A helical alanine, its small side chain leaving room for several binder residues to crowd around it, marks this site on a DUF4288 domain-containing protein from Rhodococcus. The binder is an antibody Fv. No binding was measured; all structures and outcomes are computed predictions.

Target sequence: MTQHPTRDQPYFGIAIFELGKNDGVGCFYREDCYLIWAGDPAEAQSKFERKAGEQEYPLGAIDDQSYVKLAHLVDLAPVSDAVHTGTADLYSRHFSNIAAYRTFETLLGGDSIL

Starting design: VH: QVQLKQSDAELVKPGASVKISCKASGYNFPKWITHWVKQKPEQGLDWIGYIFPKYDDIKYNEKFKDKVTLTADKSSSTASMHLNSLTSEDSAVYFCKRGYAPLQYWGQGTTLTVSS VL: DILMTQSHKFMSTSVGDRVSITCKASQDIDKDLAWYQQKPGRSPKVLIYSASRRFTGVPDRFTGSGSGTDFTLTISNVQSEDLTDYFCQQEEKVPLTFGVGTKLELK

Predicted structure:
């Protein structure tokens, strides 16, 4: 039997990637969220950095039209041990400007503004 | 731009102590691990340890645990390595580095010379 | 501790040649290996991470391969600026450990 529950605990990581094309058209950004199992914060950070870096590829590496470049490691935070139940809180963050969030968030009617 | 600027070269006598500093800029210093590495001529590289300020997590290579103390000052974004009871075996170039590949950055190195 | 072994301390080559530098880990480190180049008096420069992924700005003549315990850095079309030191490092487990290096020299 592995000792997964006694040694590893979950962490939630957030990374931002720039997605571009070879024709000089503007780029898009992708927010990835990762669940990372590790025995301590330093191991979690190592796994987070490696996972994010492995998402990158230069123009022409996968196809000749696109690239993915890591823009930011936004946050890495521990998650409660309740991940295996029916619901779990994975990540919480506080902010004070809901209007700015609505403008940013396309799923709330925010725009891909020019 | 991410930058790690280390303190100047040191010339010290055996038995003394020294502090080597590593000033970080261009990133959120406490959220990143800072590693320390020793390089003697023709002997390769030795990992000394790391400090992870966000979690107050410090780890030492066993061979350096009685020689080295790692600290970090979050307000000045500075990691420091304190070396005690210096001998000629401590003469080396010492590097700080942030993170792991692919997201690593290295300081320029600090040369420590312990002359008998 | 994970021992990183580079079997050749020195290797001779000519400009334009292809050379392969090897690194062996004493236990399975999956793909958690980086390759560095270091010129005299300078900080190490990462070339390859995760065994095979080129760091940003590294020329495509540098390639990495392997997993588990056996790893190779290959330099195709060697340039005069490539005649310097190369070493591997495992990132799987603390204490982090380095190979002693391979010096690439002009034949």
């Amino acid at each position: 039997m592995t000792q997964h529950p006694t040694r590893d605990q979950p962490y939630f990581g957030i990374a931002i990637f720039e997605l571009g094309k070879n024709d000089g058209v503007g780029c898009f950004y992708r927010e990835d969220c990762y669940l990372i199992w590790a025995g301590d914060p330093a191991e979690a950070q190592s796994k987070f950095e490696r996972k994010a870096g492995e998402q990158e590829y230069p123009l022409g590496a996968i196809d000749d039209q696109s690239y993915v470049k890591l823009a930011h490691l936004v946050d890495l935070a521990p998650v409660s041990d309740a991940v295996h139940t029916g619901t779990a809180d994975l990540y919480s963050r506080h902010f004070s400007n809901i209007a700015a969030y609505r403008t940013f968030e396309t799923l709330l009617g925010g725009d891909s503004i020019l | 731009q991410v930058q790690l600027k280390q303190s100047d070269a040191e010339l010290v006598k055996p038995g003394a102590s020294v502090k080597i500093s590593c000033k970080a800029s261009g990133y959120n210093f406490p959220k990143w691990i800072t590693h320390w590495v020793k390089q003697k001529p023709e002997q390769g590289l030795d990992w000394i340890g790391y400090i992870f300020p966000k979690y107050d997590d410090i780890k030492y290579n066993e061979k350096f645990k009685d020689k080295v103390t790692l600290t970090a000052d979050k307000s000045s974004s500075t990691a420091s390595m304190h070396l005690n009871s210096l001998t000629s075996e401590d003469s080396a170039v010492y590097f700080c580095k942030r993170g792991y590949a692919p997201l690593q950055y290295w300081g320029q190195g600090t040369t420590l010379t312990v002359s008998s | 501790d994970i021992l990183m072994t580079q079997s050749h301390k020195f290797m001779s080559t000519s400009v334009g040649d292809r050379v392969s530098i090897t690194c062996k880990a004493s236990q399975d480190i999956d793909k958690d290996l980086a390759w560095y180049q270091q010129k005299p008096g300078r900080s190490p420069k990462v070339l390859i991470y995760s065994a095979s992924r080129r760091f940003t700005g590294v020329p495509d003549r540098f390639t990495g391969s392997g997993s588990g315990t056996d790893f190779t850095l290959t330099i195709s079309n060697v340039q005069s600026e490539d005649l310097t030191d190369y070493f591997c490092q495992q990132e799987e487990k603390v204490p982090l450990t380095f190979g002693v290096g391979t010096k690439l020299e002009l034949k």

Binder residues carry the prefix H: (heavy chain) or L: (light chain), and target residues carry none. Numbering is sequential along each chain and follows no antibody scheme. Initially, the heavy chain covers that alanine, Ala42, along with Pro41, Gln45, Glu49 and the strand around Asp75, while the light chain meets Arg50, Gly53 and Glu54.

For the binder carrying H:Lys54→Arg, predicted association is on par with the starting design. Either side chain at this CDR-H2 position forms a salt bridge with Asp75 and a hydrogen bond to the Leu76 backbone, suggesting that the two cations are interchangeable here. L:Tyr49 loses its packing against Gly53, and the starting design remains the working design.

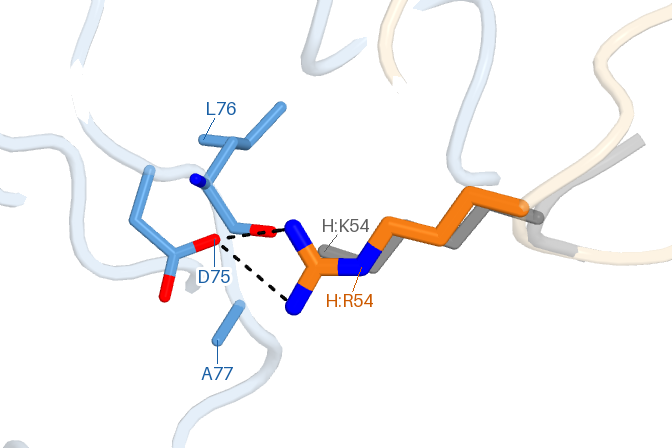
H:Lys54→Arg near Asp75, Leu76 and Ala77, with the old side chain gray, the new one orange and target residues blue. In every panel, a dashed line is a polar contact in that particular model; a bond that most other predictions lack is treated as absent in the text.

With L:Ser50→Tyr, computed binding comes out far weaker than for the working design. The CDR-L2 serine only grazes Arg50 and Glu54, and the variant cannot be placed reliably on the target. There may be too little room for a ring, and serine stays.

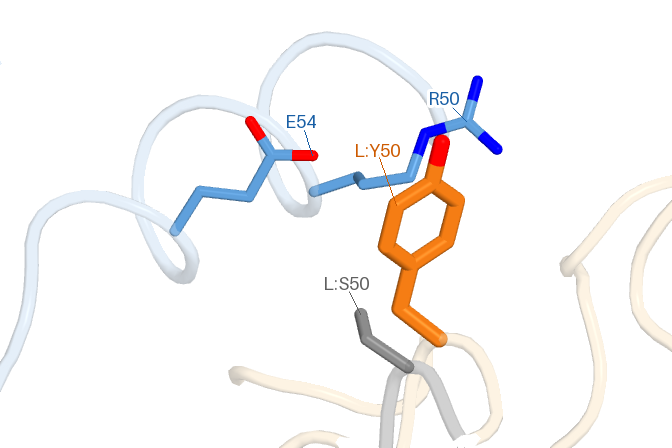
L:Ser50→Tyr beside Arg50 and Glu54.

Introduced into CDR-H1, H:Ile33→Phe is a large setback for predicted binding. Isoleucine rests against Ala42 and Gln45, whereas phenylalanine yields no dependable model of the complex. The larger, rigid side chain probably crowds the helix, and the mutation is dropped.

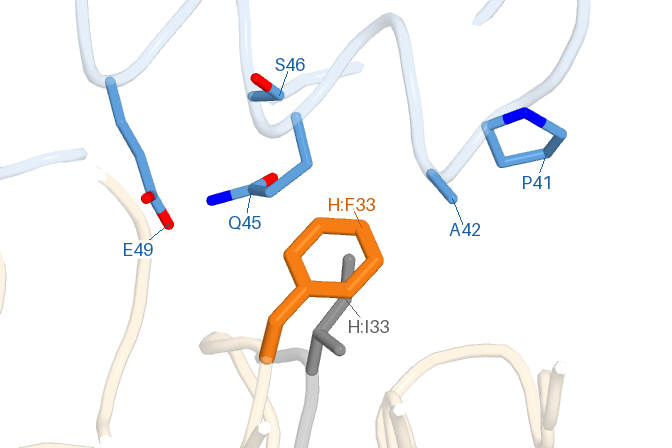
H:Ile33→Phe with Pro41, Ala42, Gln45, Ser46 and Glu49.

After H:Tyr55→Lys, the binder is expected to show a large loss in affinity relative to the working design. The CDR-H2 tyrosine lies against Pro41 and hydrogen-bonds to the Leu76 backbone; with lysine, the binding mode is uncertain. Aromatic faces pack well against proline rings, which a flexible, charged chain presumably cannot imitate. Lysine is not adopted.

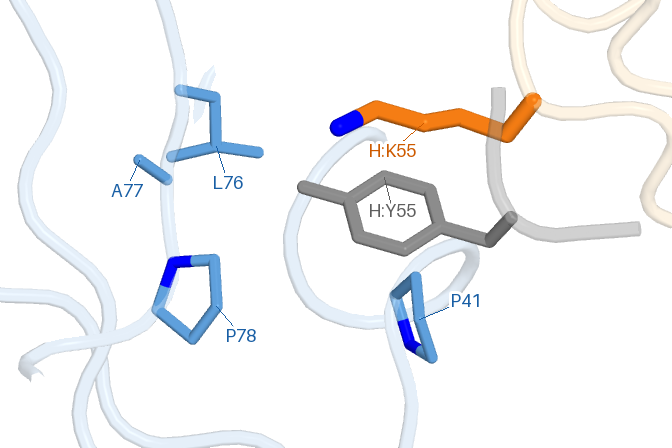
H:Tyr55→Lys near Pro41, Leu76, Ala77 and Pro78.

Against the target, the H:Phe52→Met form is predicted to perform far worse than the working design. This CDR-H2 phenylalanine spans Pro41, Ala42 and Gln45, and no clear docking arrangement emerges with methionine. Both are hydrophobic, so the flat shape of the ring seems to matter. Phenylalanine is kept.

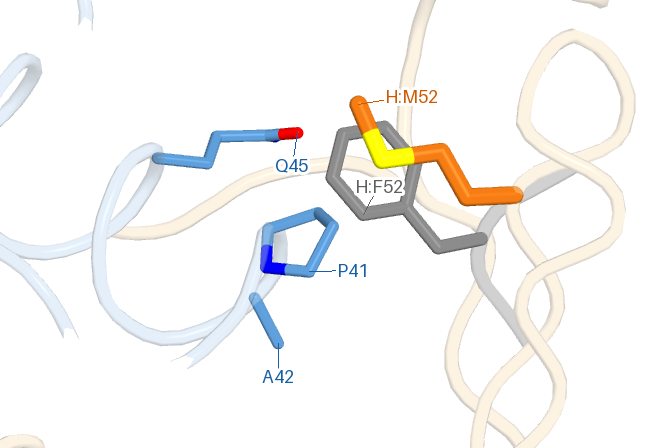
H:Phe52→Met with Pro41, Ala42 and Gln45.

For the binder carrying H:Tyr55→Phe, modelled association is favored over that of the working design. The ring keeps its contact with Pro41 and trades the backbone hydrogen bond for packing against Leu76. The hydroxyl may have cost more to remove from water than its hydrogen bond returned. This variant becomes the working design.

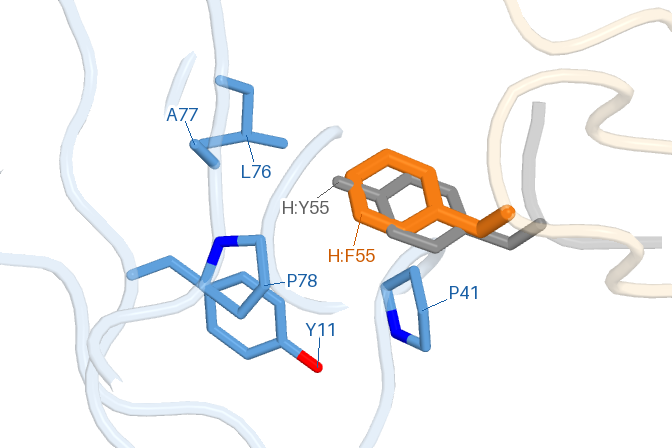
H:Tyr55→Phe among Tyr11, Pro41, Leu76, Ala77 and Pro78.

With H:Lys31→His, H:Phe52→Tyr and H:Phe55→Leu, predicted binding comes out far weaker than for the working design. The mutations replace a CDR-H1 salt-bridge partner of Asp75, add a hydroxyl to the ring over Ala42 and Gln45, and remove the ring between Pro41 and Leu76. The new contacts cannot be assigned with confidence, nor the loss to any one mutation. None is kept.

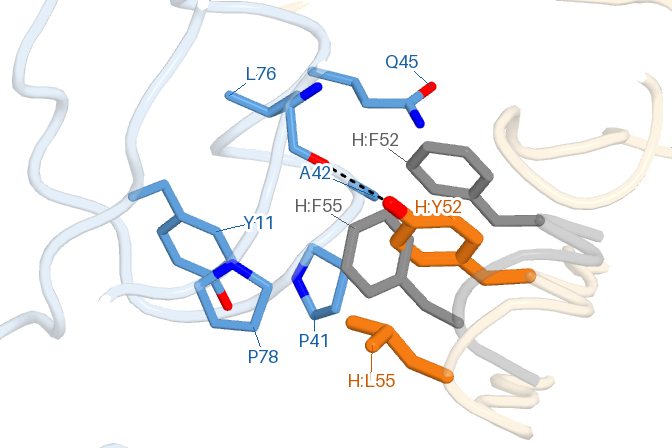
H:Phe52→Tyr and H:Phe55→Leu near Pro41, Ala42, Gln45 and Leu76.

Introduced alone, H:Phe55→Arg is a large setback for computed binding. The ring that met Pro41 and Leu76 is gone, and the variant finds no well-defined position on the target. Together with the lysine result, this suggests that the nonpolar patch suits a long cation poorly. Phenylalanine stays.

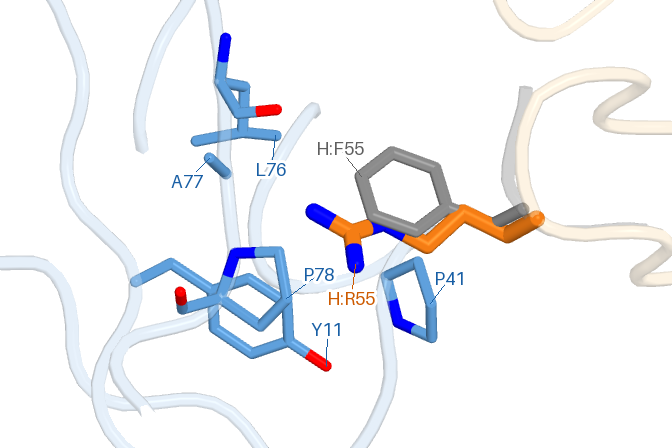
H:Phe55→Arg laid onto the earlier design's pose, near Tyr11, Pro41, Leu76 and Pro78.

After L:Asp30→Pro, the binder is expected to match the working design in affinity. The CDR-L1 aspartate only brushes Met1, and proline makes no lasting contact, consistent with a peripheral position. L:Arg53 loses hydrogen bonds to the Gly53 and Glu56 backbone at no evident cost. Aspartate is retained.

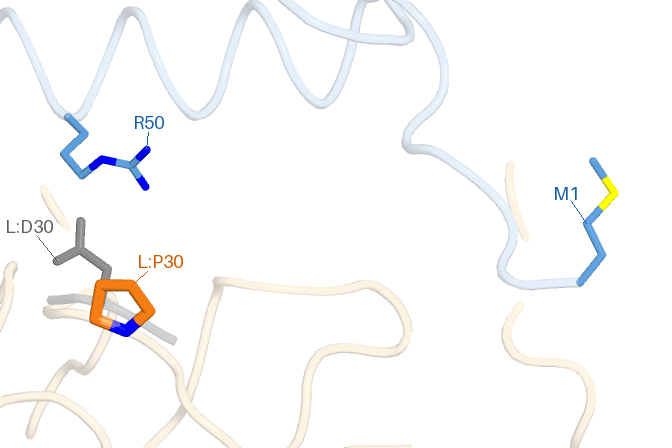
L:Asp30→Pro with Met1 and Arg50.

The form combining H:Asp57→Gln, H:Leu103→Phe and H:Gln104→Ser is predicted to perform better than the working design. In CDR-H2, glutamine removes a negative charge close to Asp40, packs against Ala42 and hydrogen-bonds to its backbone. In CDR-H3, phenylalanine keeps leucine's contacts with Glu49 and Leu70, gives up Leu73, and reaches Ala52, Gly53 and Glu56. Neither residue at H:104 engages the target steadily. Relieved repulsion and broader packing are both plausible causes, but this variant does not separate them. All three mutations are carried forward.

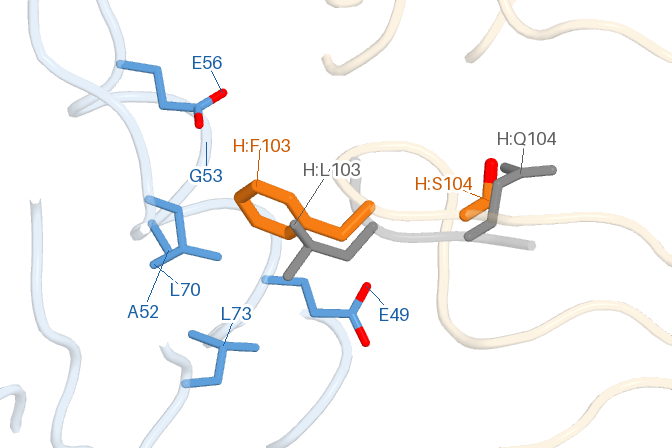
H:Leu103→Phe and H:Gln104→Ser with Glu49, Ala52, Gly53, Glu56, Leu70 and Leu73.

For the binder carrying H:Phe52→Leu, H:Gln57→Glu and L:Asp30→Ser, predicted association is strongly disfavored relative to the working design. Leucine holds Pro41 and Ala42 but no longer reaches Gln45. Glutamate keeps the hydrogen bond to Ala42 while returning a negative charge to the vicinity of Asp40. Serine loses only a marginal contact with Arg50, so the heavy-chain mutations are the likelier causes. All three are discarded.

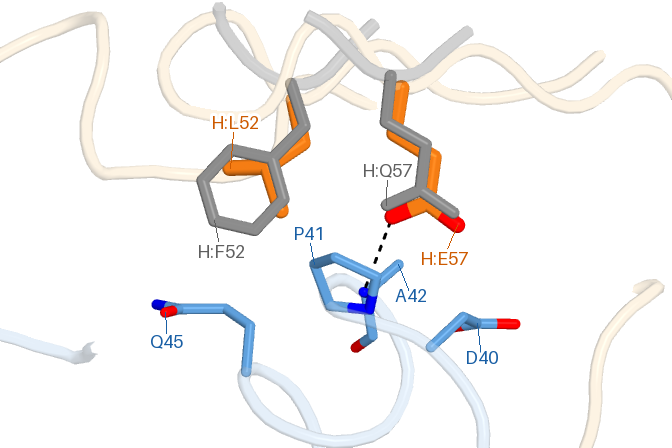
H:Gln57→Glu and H:Phe52→Leu near Asp40, Pro41, Ala42 and Gln45.

With H:Phe103→Ile, modelled binding comes out weaker than for the working design. Isoleucine touches Glu49 and Leu73 but forfeits Ala52, Gly53, Glu56 and Leu70. Elsewhere, H:Lys31 loses a hydrogen bond to the Val74 backbone and H:Trp32 its packing against Glu49, although L:Tyr49 gains a hydrogen bond to Glu56. The ring's reach along the helix appears useful, and phenylalanine stays.

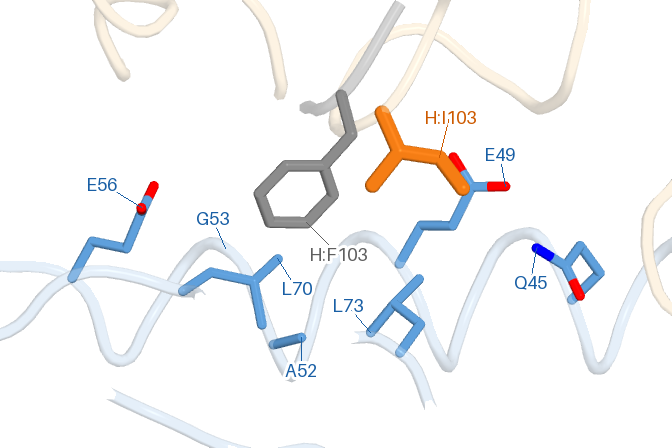
H:Phe103→Ile among Glu49, Ala52, Gly53, Glu56, Leu70 and Leu73.

Introduced into CDR-H3, H:Tyr100→Phe is a neutral change for predicted binding. Both rings lie against Ser46 and Glu49, and phenylalanine also meets Gln45. The hydrogen bond to Glu49 comes from the binder's backbone and survives, which may explain why the hydroxyl is dispensable. The working design keeps tyrosine.

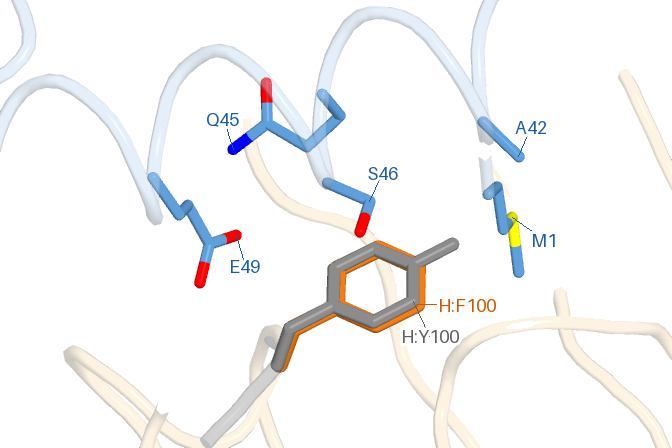
H:Tyr100→Phe beside Gln45, Ser46 and Glu49.

After H:Asp56→Gly, the binder is expected to show about the same affinity as the working design. Neither residue makes a persistent target contact, so this CDR-H2 position probably contributes little despite its engaged neighbors. The mutation is not carried forward.

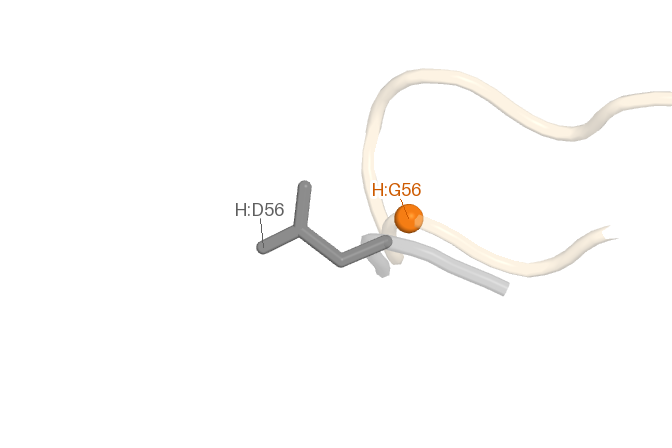
H:Asp56→Gly, with no target residue close enough to be drawn.

Against the target, the form with H:Gln57→Glu, H:Pro102→Lys and L:Arg53→Lys is predicted to perform far worse than the working design. Glutamate again brings a like charge near Asp40. In CDR-H3, H:Lys102 forms a salt bridge with Glu56 where proline had no stable contact, but H:Phe103 shifts from Ala52, Gly53 and Glu56 to Leu73. In CDR-L2, lysine merely skims the surface, losing arginine's hydrogen bonds to the Glu54 and Glu56 backbone. Any of these changes could outweigh the new salt bridge, and the variant is set aside.

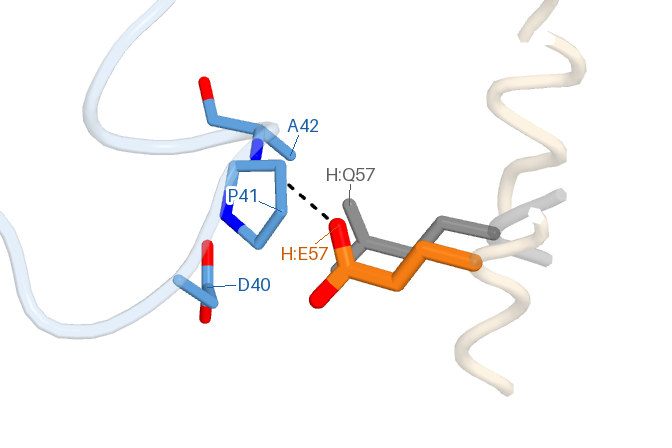
H:Gln57→Glu near Asp40, Pro41 and Ala42.

For the binder carrying H:Tyr50→Glu, computed association is favored over that of the working design. The CDR-H2 tyrosine packs against Ala42, whereas glutamate scarcely reaches it. These contacts do not explain the gain. The mutation is adopted.

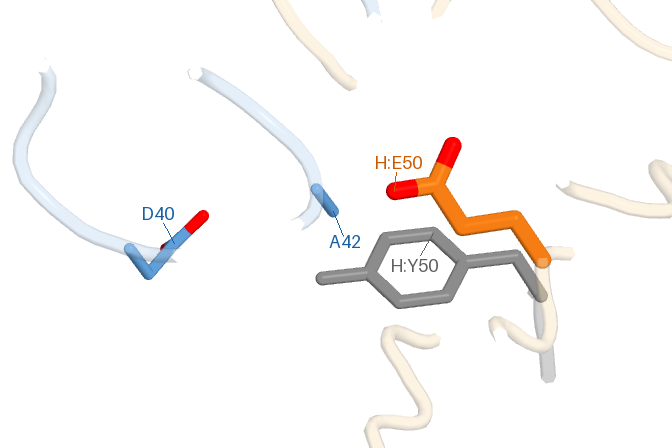
H:Tyr50→Glu with Asp40 and Ala42.

The best design overall thus carries H:Tyr50→Glu, H:Tyr55→Phe, H:Asp57→Gln, H:Leu103→Phe and H:Gln104→Ser. It is predicted to bind far better than the starting design, and its interface is modelled with confidence.

Final design: VH: QVQLKQSDAELVKPGASVKISCKASGYNFPKWITHWVKQKPEQGLDWIGEIFPKFDQIKYNEKFKDKVTLTADKSSSTASMHLNSLTSEDSAVYFCKRGYAPFSYWGQGTTLTVSS VL: DILMTQSHKFMSTSVGDRVSITCKASQDIDKDLAWYQQKPGRSPKVLIYSASRRFTGVPDRFTGSGSGTDFTLTISNVQSEDLTDYFCQQEEKVPLTFGVGTKLELK

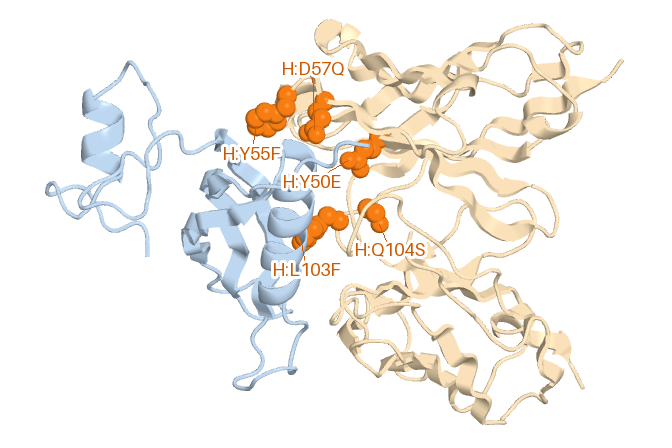
The whole final complex, with the target pale blue, the binder pale orange and side chains that differ from the start as orange spheres.

The predictions favor a closely fitted nonpolar surface around Pro41, Ala42 and Gln45, built from isoleucine at H:33 and phenylalanines at H:52 and H:55. Farther along the helix, they favor phenylalanine at H:103, reaching Ala52 and Gly53, and accept tyrosine or phenylalanine at H:100. Among the polar contacts, lysine or arginine at H:54 pairs with Asp75. Neutral glutamine at H:57 beside Asp40 and arginine at L:53 also appear preferred, though both positions were varied only in combinations. Salt bridges from H:Lys59 to Asp40, and from L:Asp32 and L:Glu92 to Arg50, belong to the modelled interface but remain untested. The predictions disfavor bulky rings at H:33 and L:50, cations at H:55, loss of the ring at H:52 or H:103, and probably an acid at H:57. That last caution is local, since at H:50 they prefer glutamate to tyrosine.